Side-chain replacements in a nanobody against Methanocella ACR

The target was ACR from Methanocella: MAVLRKGDGTVVASEVEMADTLLKQTIGLMFRKSIPSGYAMIFDMRREQYISIHMMFVFFPIDLVYLDRNRRIIDIKRHLRPWIGVAAAKKPARYAIELPDGTVEACGLKESETLEW

The starting binder was this nanobody: QVQLQESGGGLVQPGSSLRLSCAASGFTFSDFYMHWVRQAPGKGPEWVSIIDPDGDTINYATSVKGRFSISRDNPSKTLYLQMNSLRPEDSAVYYCARIMNYEDDRGRVHVHIAYRGQGTQVTVSS

All structures and binding effects described here were predicted by computation, and none was measured.

The first mutant carried V111G in CDR3. Binder Val111 rested against target Ile53 and formed backbone hydrogen bonds with target Ser52 and His54. Relative to the starting design, the replacement was predicted to be detrimental to binding. No reliable complex emerged, and valine stayed. Valine favors an extended strand, so flexible glycine probably loosened the backbone pairing.

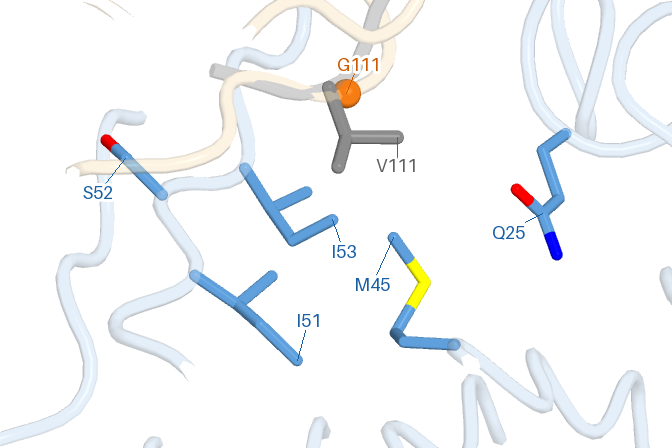
V111G, with the old side chain gray, the new residue orange, and target residues including Ser52 and Ile53 blue. The close-ups each come from a single predicted structure, whose polar contacts are dashed; a bond that most other predictions lack is treated as absent in the text.

The binder was next changed by Y33I in CDR1, where Tyr33 touched target Leu22. What followed was a predicted enhancement of binding, making this the working design. Ile33 kept the contact, binder Ile50 and Thr57 joined it on Leu22, and binder Trp47 reached target Leu23, although binder Ile99 lost target Thr26. The smaller side chain may have let its neighbors settle against this target helix.

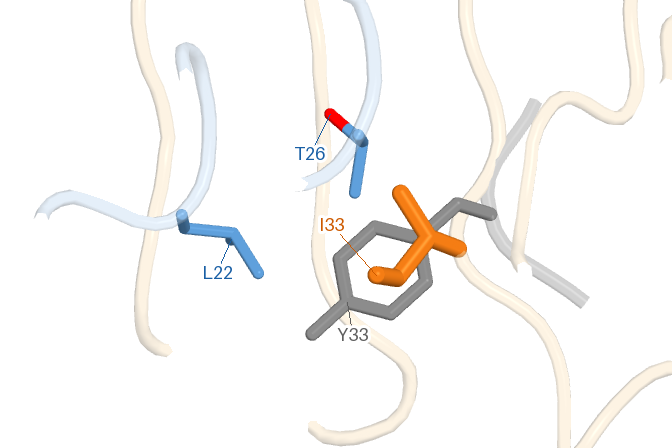
Y33I beside target Leu22 and Thr26.

I99M altered a CDR3 isoleucine lying against target Met30 and Phe31. Under this replacement, the modelled interface became far weaker, and Ile99 stayed. The binder could not be placed with confidence, suggesting that isoleucine's branched shape mattered beyond its hydrophobicity.

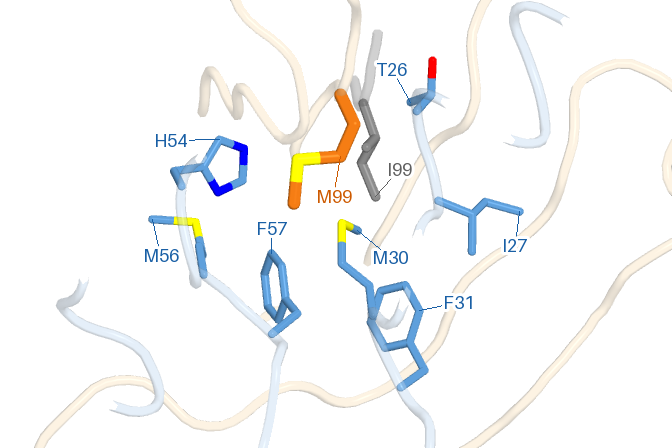
I99M among target residues including Ile27, Met30 and Phe31.

E103D shortened a CDR3 glutamate that formed a salt bridge with target Arg47. It left predicted binding about unchanged and was not kept. Asp103 made no lasting target contact, so the bridge probably contributed little.

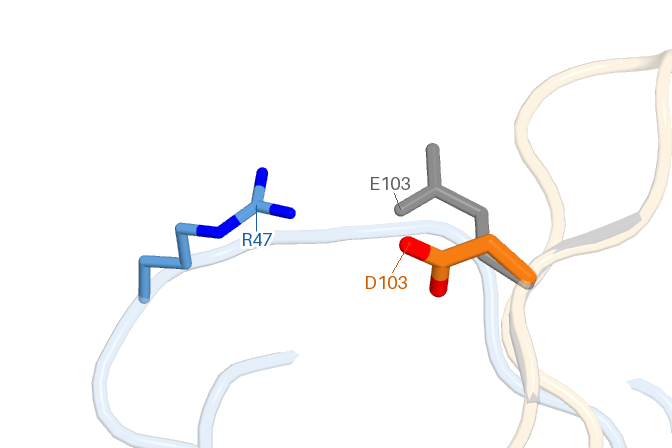
E103D near target Arg47.

H112G+I113L changed adjacent CDR3 residues. His112 hydrogen-bonded to the backbone of target Thr26 and touched target Met30 and Phe43, while Ile113 lay against target His54. The pair was predicted to benefit binding and entered the working design. Gly112 only grazed target Thr26, Met30 and His54, while Leu113 still met His54. Glycine may have relieved crowding, or leucine may have fitted better, but neither could be credited alone.

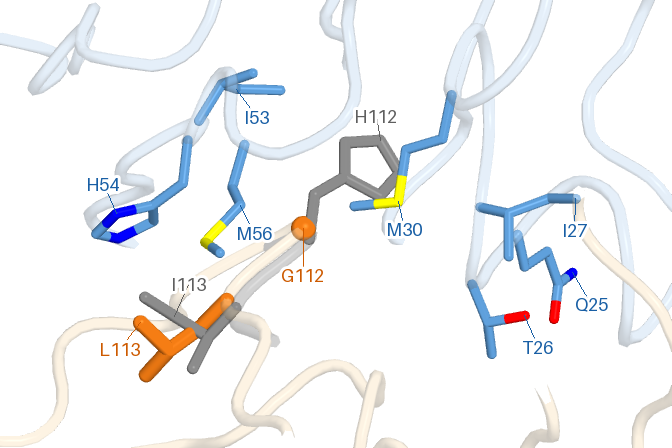
H112G+I113L with target residues including Thr26, Met30 and His54.

T57S removed a methyl group from CDR2 Thr57, which touched target Leu22. The computed result was a large impairment of binding, and threonine stayed. Ser57 held no steady contact, binder Ile33 and Ile50 lost Leu22, and binder Trp47 lost target Leu23. New contacts with target Phe57 and Thr26 did not compensate. The methyl probably supported the whole hydrophobic cluster.

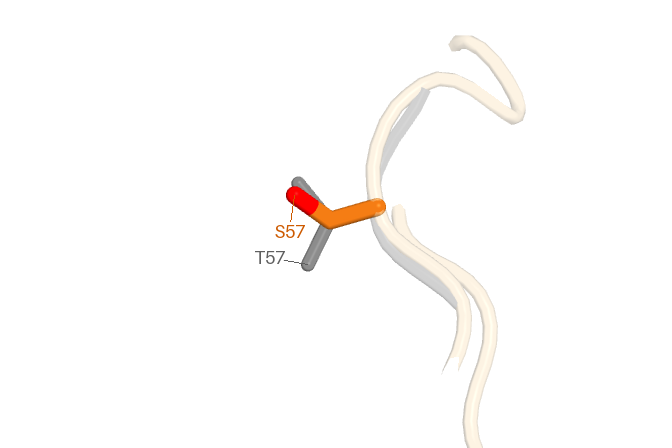
T57S, with the earlier binder laid onto the new pose and no target residue near enough to draw.

N59W enlarged a CDR2 asparagine that just brushed target Leu23. The predicted interface became weaker, and the mutant was dropped. Trp59 packed against Leu23, but binder Trp47 and Ile50 lost it, and Ile50 also traded target Leu22 for Ile27. The bulky ring apparently displaced useful packing.

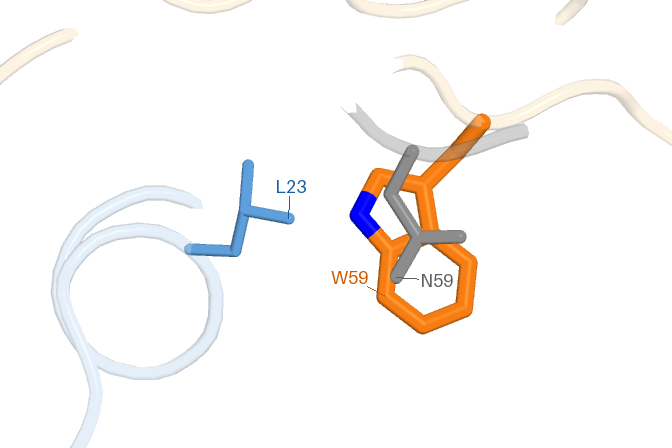
N59W beside target Leu23.

V111Q replaced the binder valine that now touched target Met45 and Ile53 while pairing with the backbone of Ser52 and His54. It greatly weakened predicted binding and was discarded. No dependable pose was found. Longer, polar glutamine likely suited neither the strand nor its nonpolar surroundings.

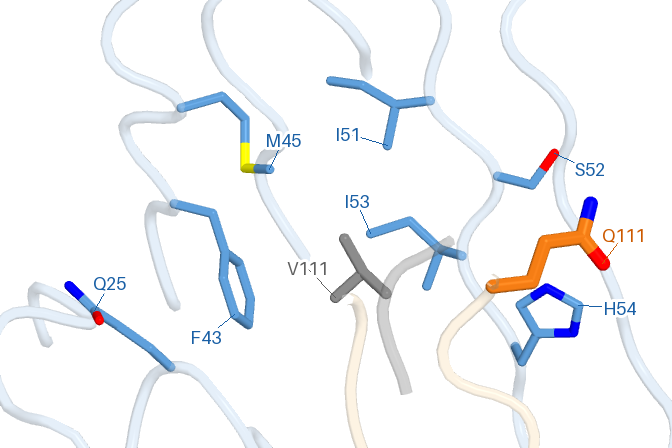
V111Q laid onto the earlier design's pose, near target residues including Met45, Ile53 and His54.

M100G removed a CDR3 side chain that scarcely reached target Thr26. Relative to the working design, it was predicted to be beneficial for binding and was carried forward. Gly100 likewise only skimmed Thr26, and binder Ile99 lost target Phe57. These contacts did not explain the gain, though glycine may have eased the loop's shape.

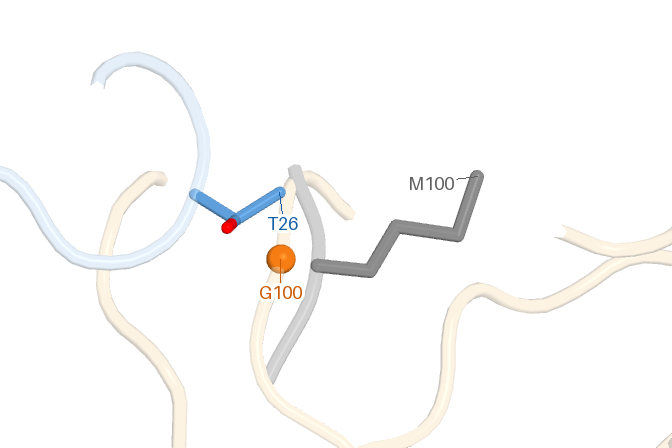
M100G near target Thr26.

The binder was then changed by G100Y, putting a ring where glycine had skimmed target Thr26. Severe impairment of predicted binding followed, and Gly100 stayed. Tyr100 found no stable partner on the target, so it may have added bulk and restricted the loop for no return.

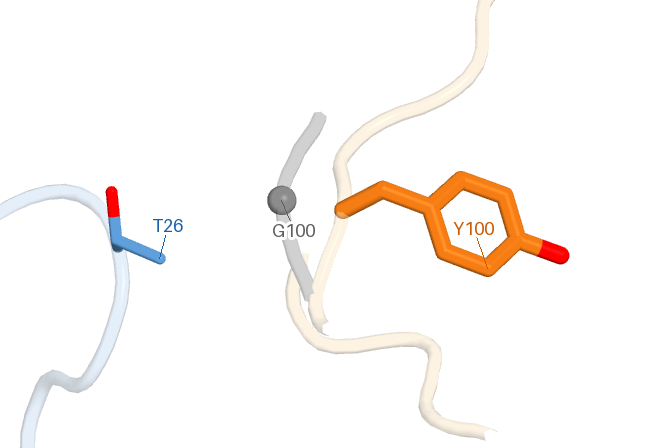
G100Y near target Thr26.

I33Y restored tyrosine where binder Ile33 now touched target Leu22 and Thr26. The modelled interface became much weaker, and isoleucine was retained. Tyr33 kept only Leu22, which binder Ile50 lost, while binder Ile99 gained Thr26. This mirrored Y33I, again suggesting that the ring hindered its neighbors' packing.

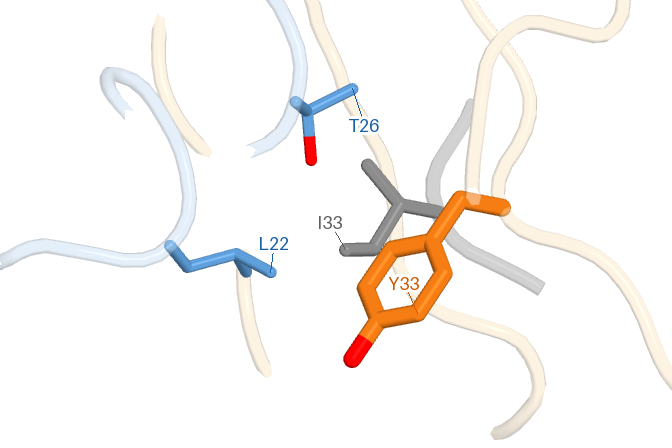
I33Y beside target Leu22 and Thr26.

G112P replaced a binder glycine in light contact with target Met30, His54 and Met56. It sharply weakened predicted binding and was not kept. The complex had no trustworthy arrangement. Proline's rigid backbone may have distorted the strand pairing of neighboring binder Val111.

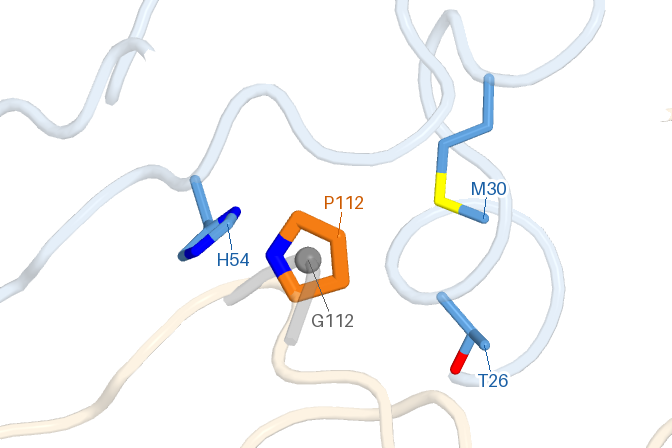
G112P with target Thr26, Met30 and His54.

A114Y enlarged CDR3 Ala114, which sat against target Met56 and Phe57. It was predicted to be highly detrimental to binding, and alanine stayed. Tyr114 touched the same residues, and binder His35 gained target Ile27, so the contacts alone did not account for the loss.

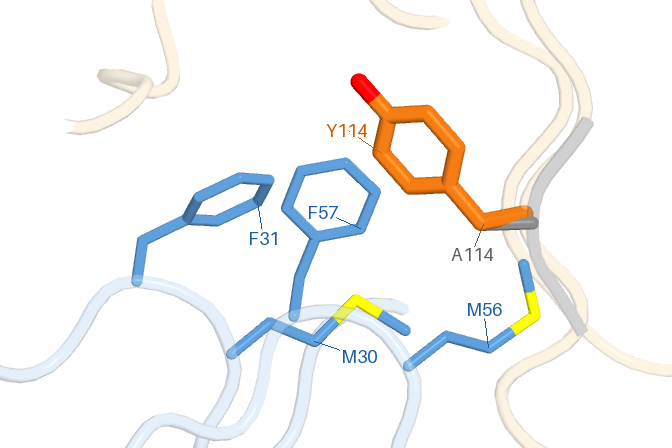
A114Y with target Met30, Phe31, Met56 and Phe57.

V111N put an amide where binder Val111 touched target Ile53 and paired with Ser52 and His54. What followed was a large predicted impairment of binding, and the mutant was set aside. No convincing pose emerged. Together with glycine and glutamine, asparagine pointed to a need for a nonpolar, strand-favoring side chain.

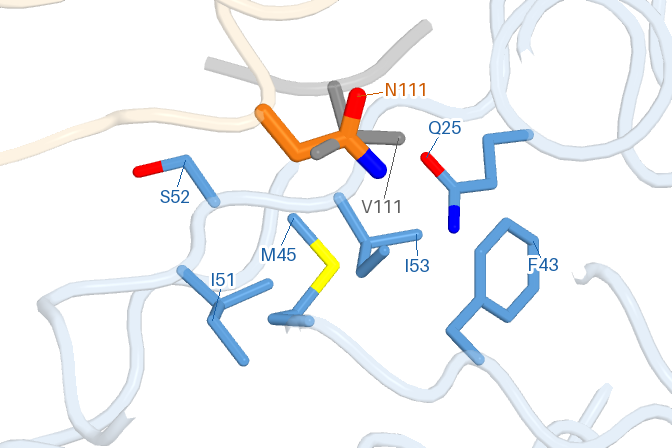
V111N among target residues including Met45, Ser52 and Ile53.

Under A114W, at the binder alanine touching target Met56 and Phe57, the computed interface became far weaker, and alanine again stayed. Trp114 kept both partners, but binder Ile33 lost target Thr26 and binder Ile99 lost target Phe31. As tyrosine had also fared poorly, the site probably lacked room for a large ring.

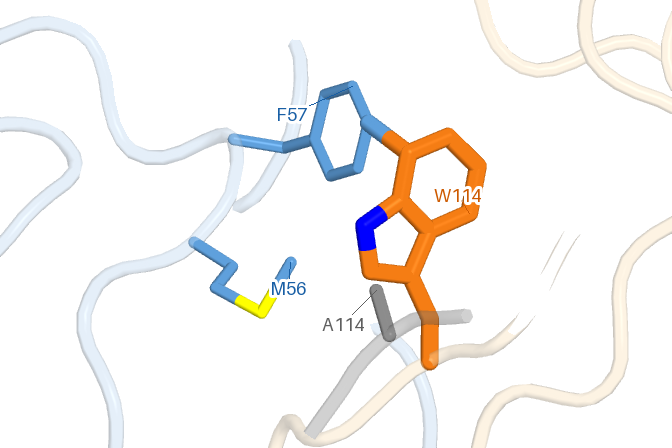
A114W beside target Met56 and Phe57.

I99R introduced a charge where binder Ile99 nestled against target Ile27, Met30 and Phe31. It greatly weakened predicted binding and was discarded. No reliable complex was obtained. Burying a charge is costly, but neutral methionine had also done poorly, so a long, flexible shape was probably part of the problem.

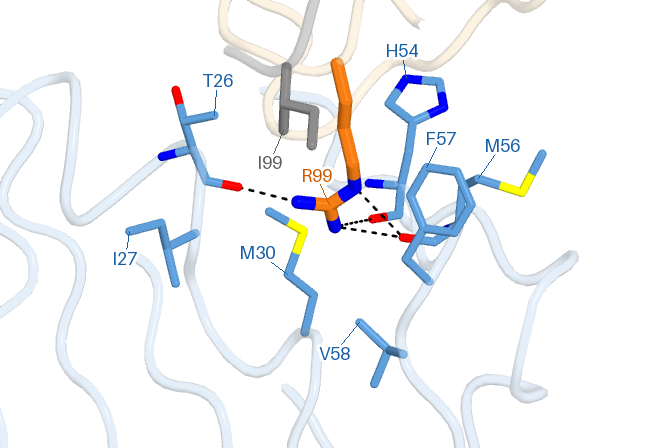
I99R among target residues including Ile27, Met30 and Phe57.

The best design overall carried Y33I+M100G+H112G+I113L and had a confidently modelled interface. It was predicted to bind far better than the start, with this sequence: QVQLQESGGGLVQPGSSLRLSCAASGFTFSDFIMHWVRQAPGKGPEWVSIIDPDGDTINYATSVKGRFSISRDNPSKTLYLQMNSLRPEDSAVYYCARIGNYEDDRGRVHVGLAYRGQGTQVTVSS

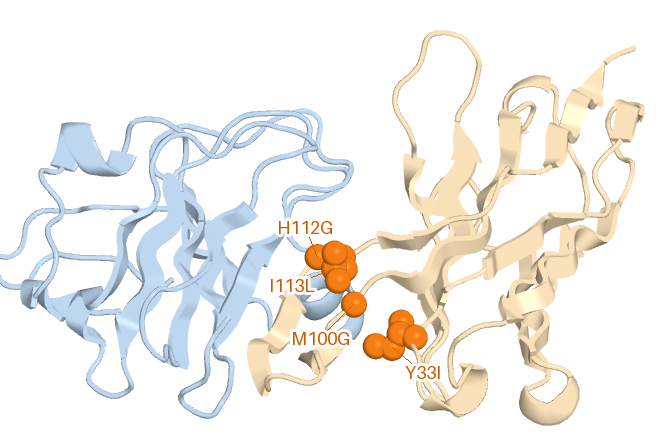
The whole final complex, with the target pale blue, the binder pale orange, and side chains differing from the start as orange spheres.

The predictions favored a binder that paired CDR3 with the target's strand and covered the nearby hydrophobic surface. Binder Val109 and Val111 supplied backbone hydrogen bonds along target Tyr50, Ser52 and His54, with further hydrogen bonds from binder Arg108 and His110. Branched, nonpolar side chains were preferred at binder Val111 and at Ile99, which met target Ile27, Met30 and Phe31. Target Leu22 and Leu23 were best covered by the cluster of binder Ile33, Trp47, Ile50 and Thr57. Binder framework residues Val37 and Pro45, never varied, lay against the target's aromatic patch around Phe31.

Elsewhere in the binder, the predictions favored small residues: Gly100, Ala114, and Gly112 together with Leu113. They were largely indifferent to the salt bridge at position 103. They argued against large aromatic rings at 33, 59, 100 and 114, long side chains at 99, glycine or amides at 111, proline at 112, and loss of the threonine methyl at 57.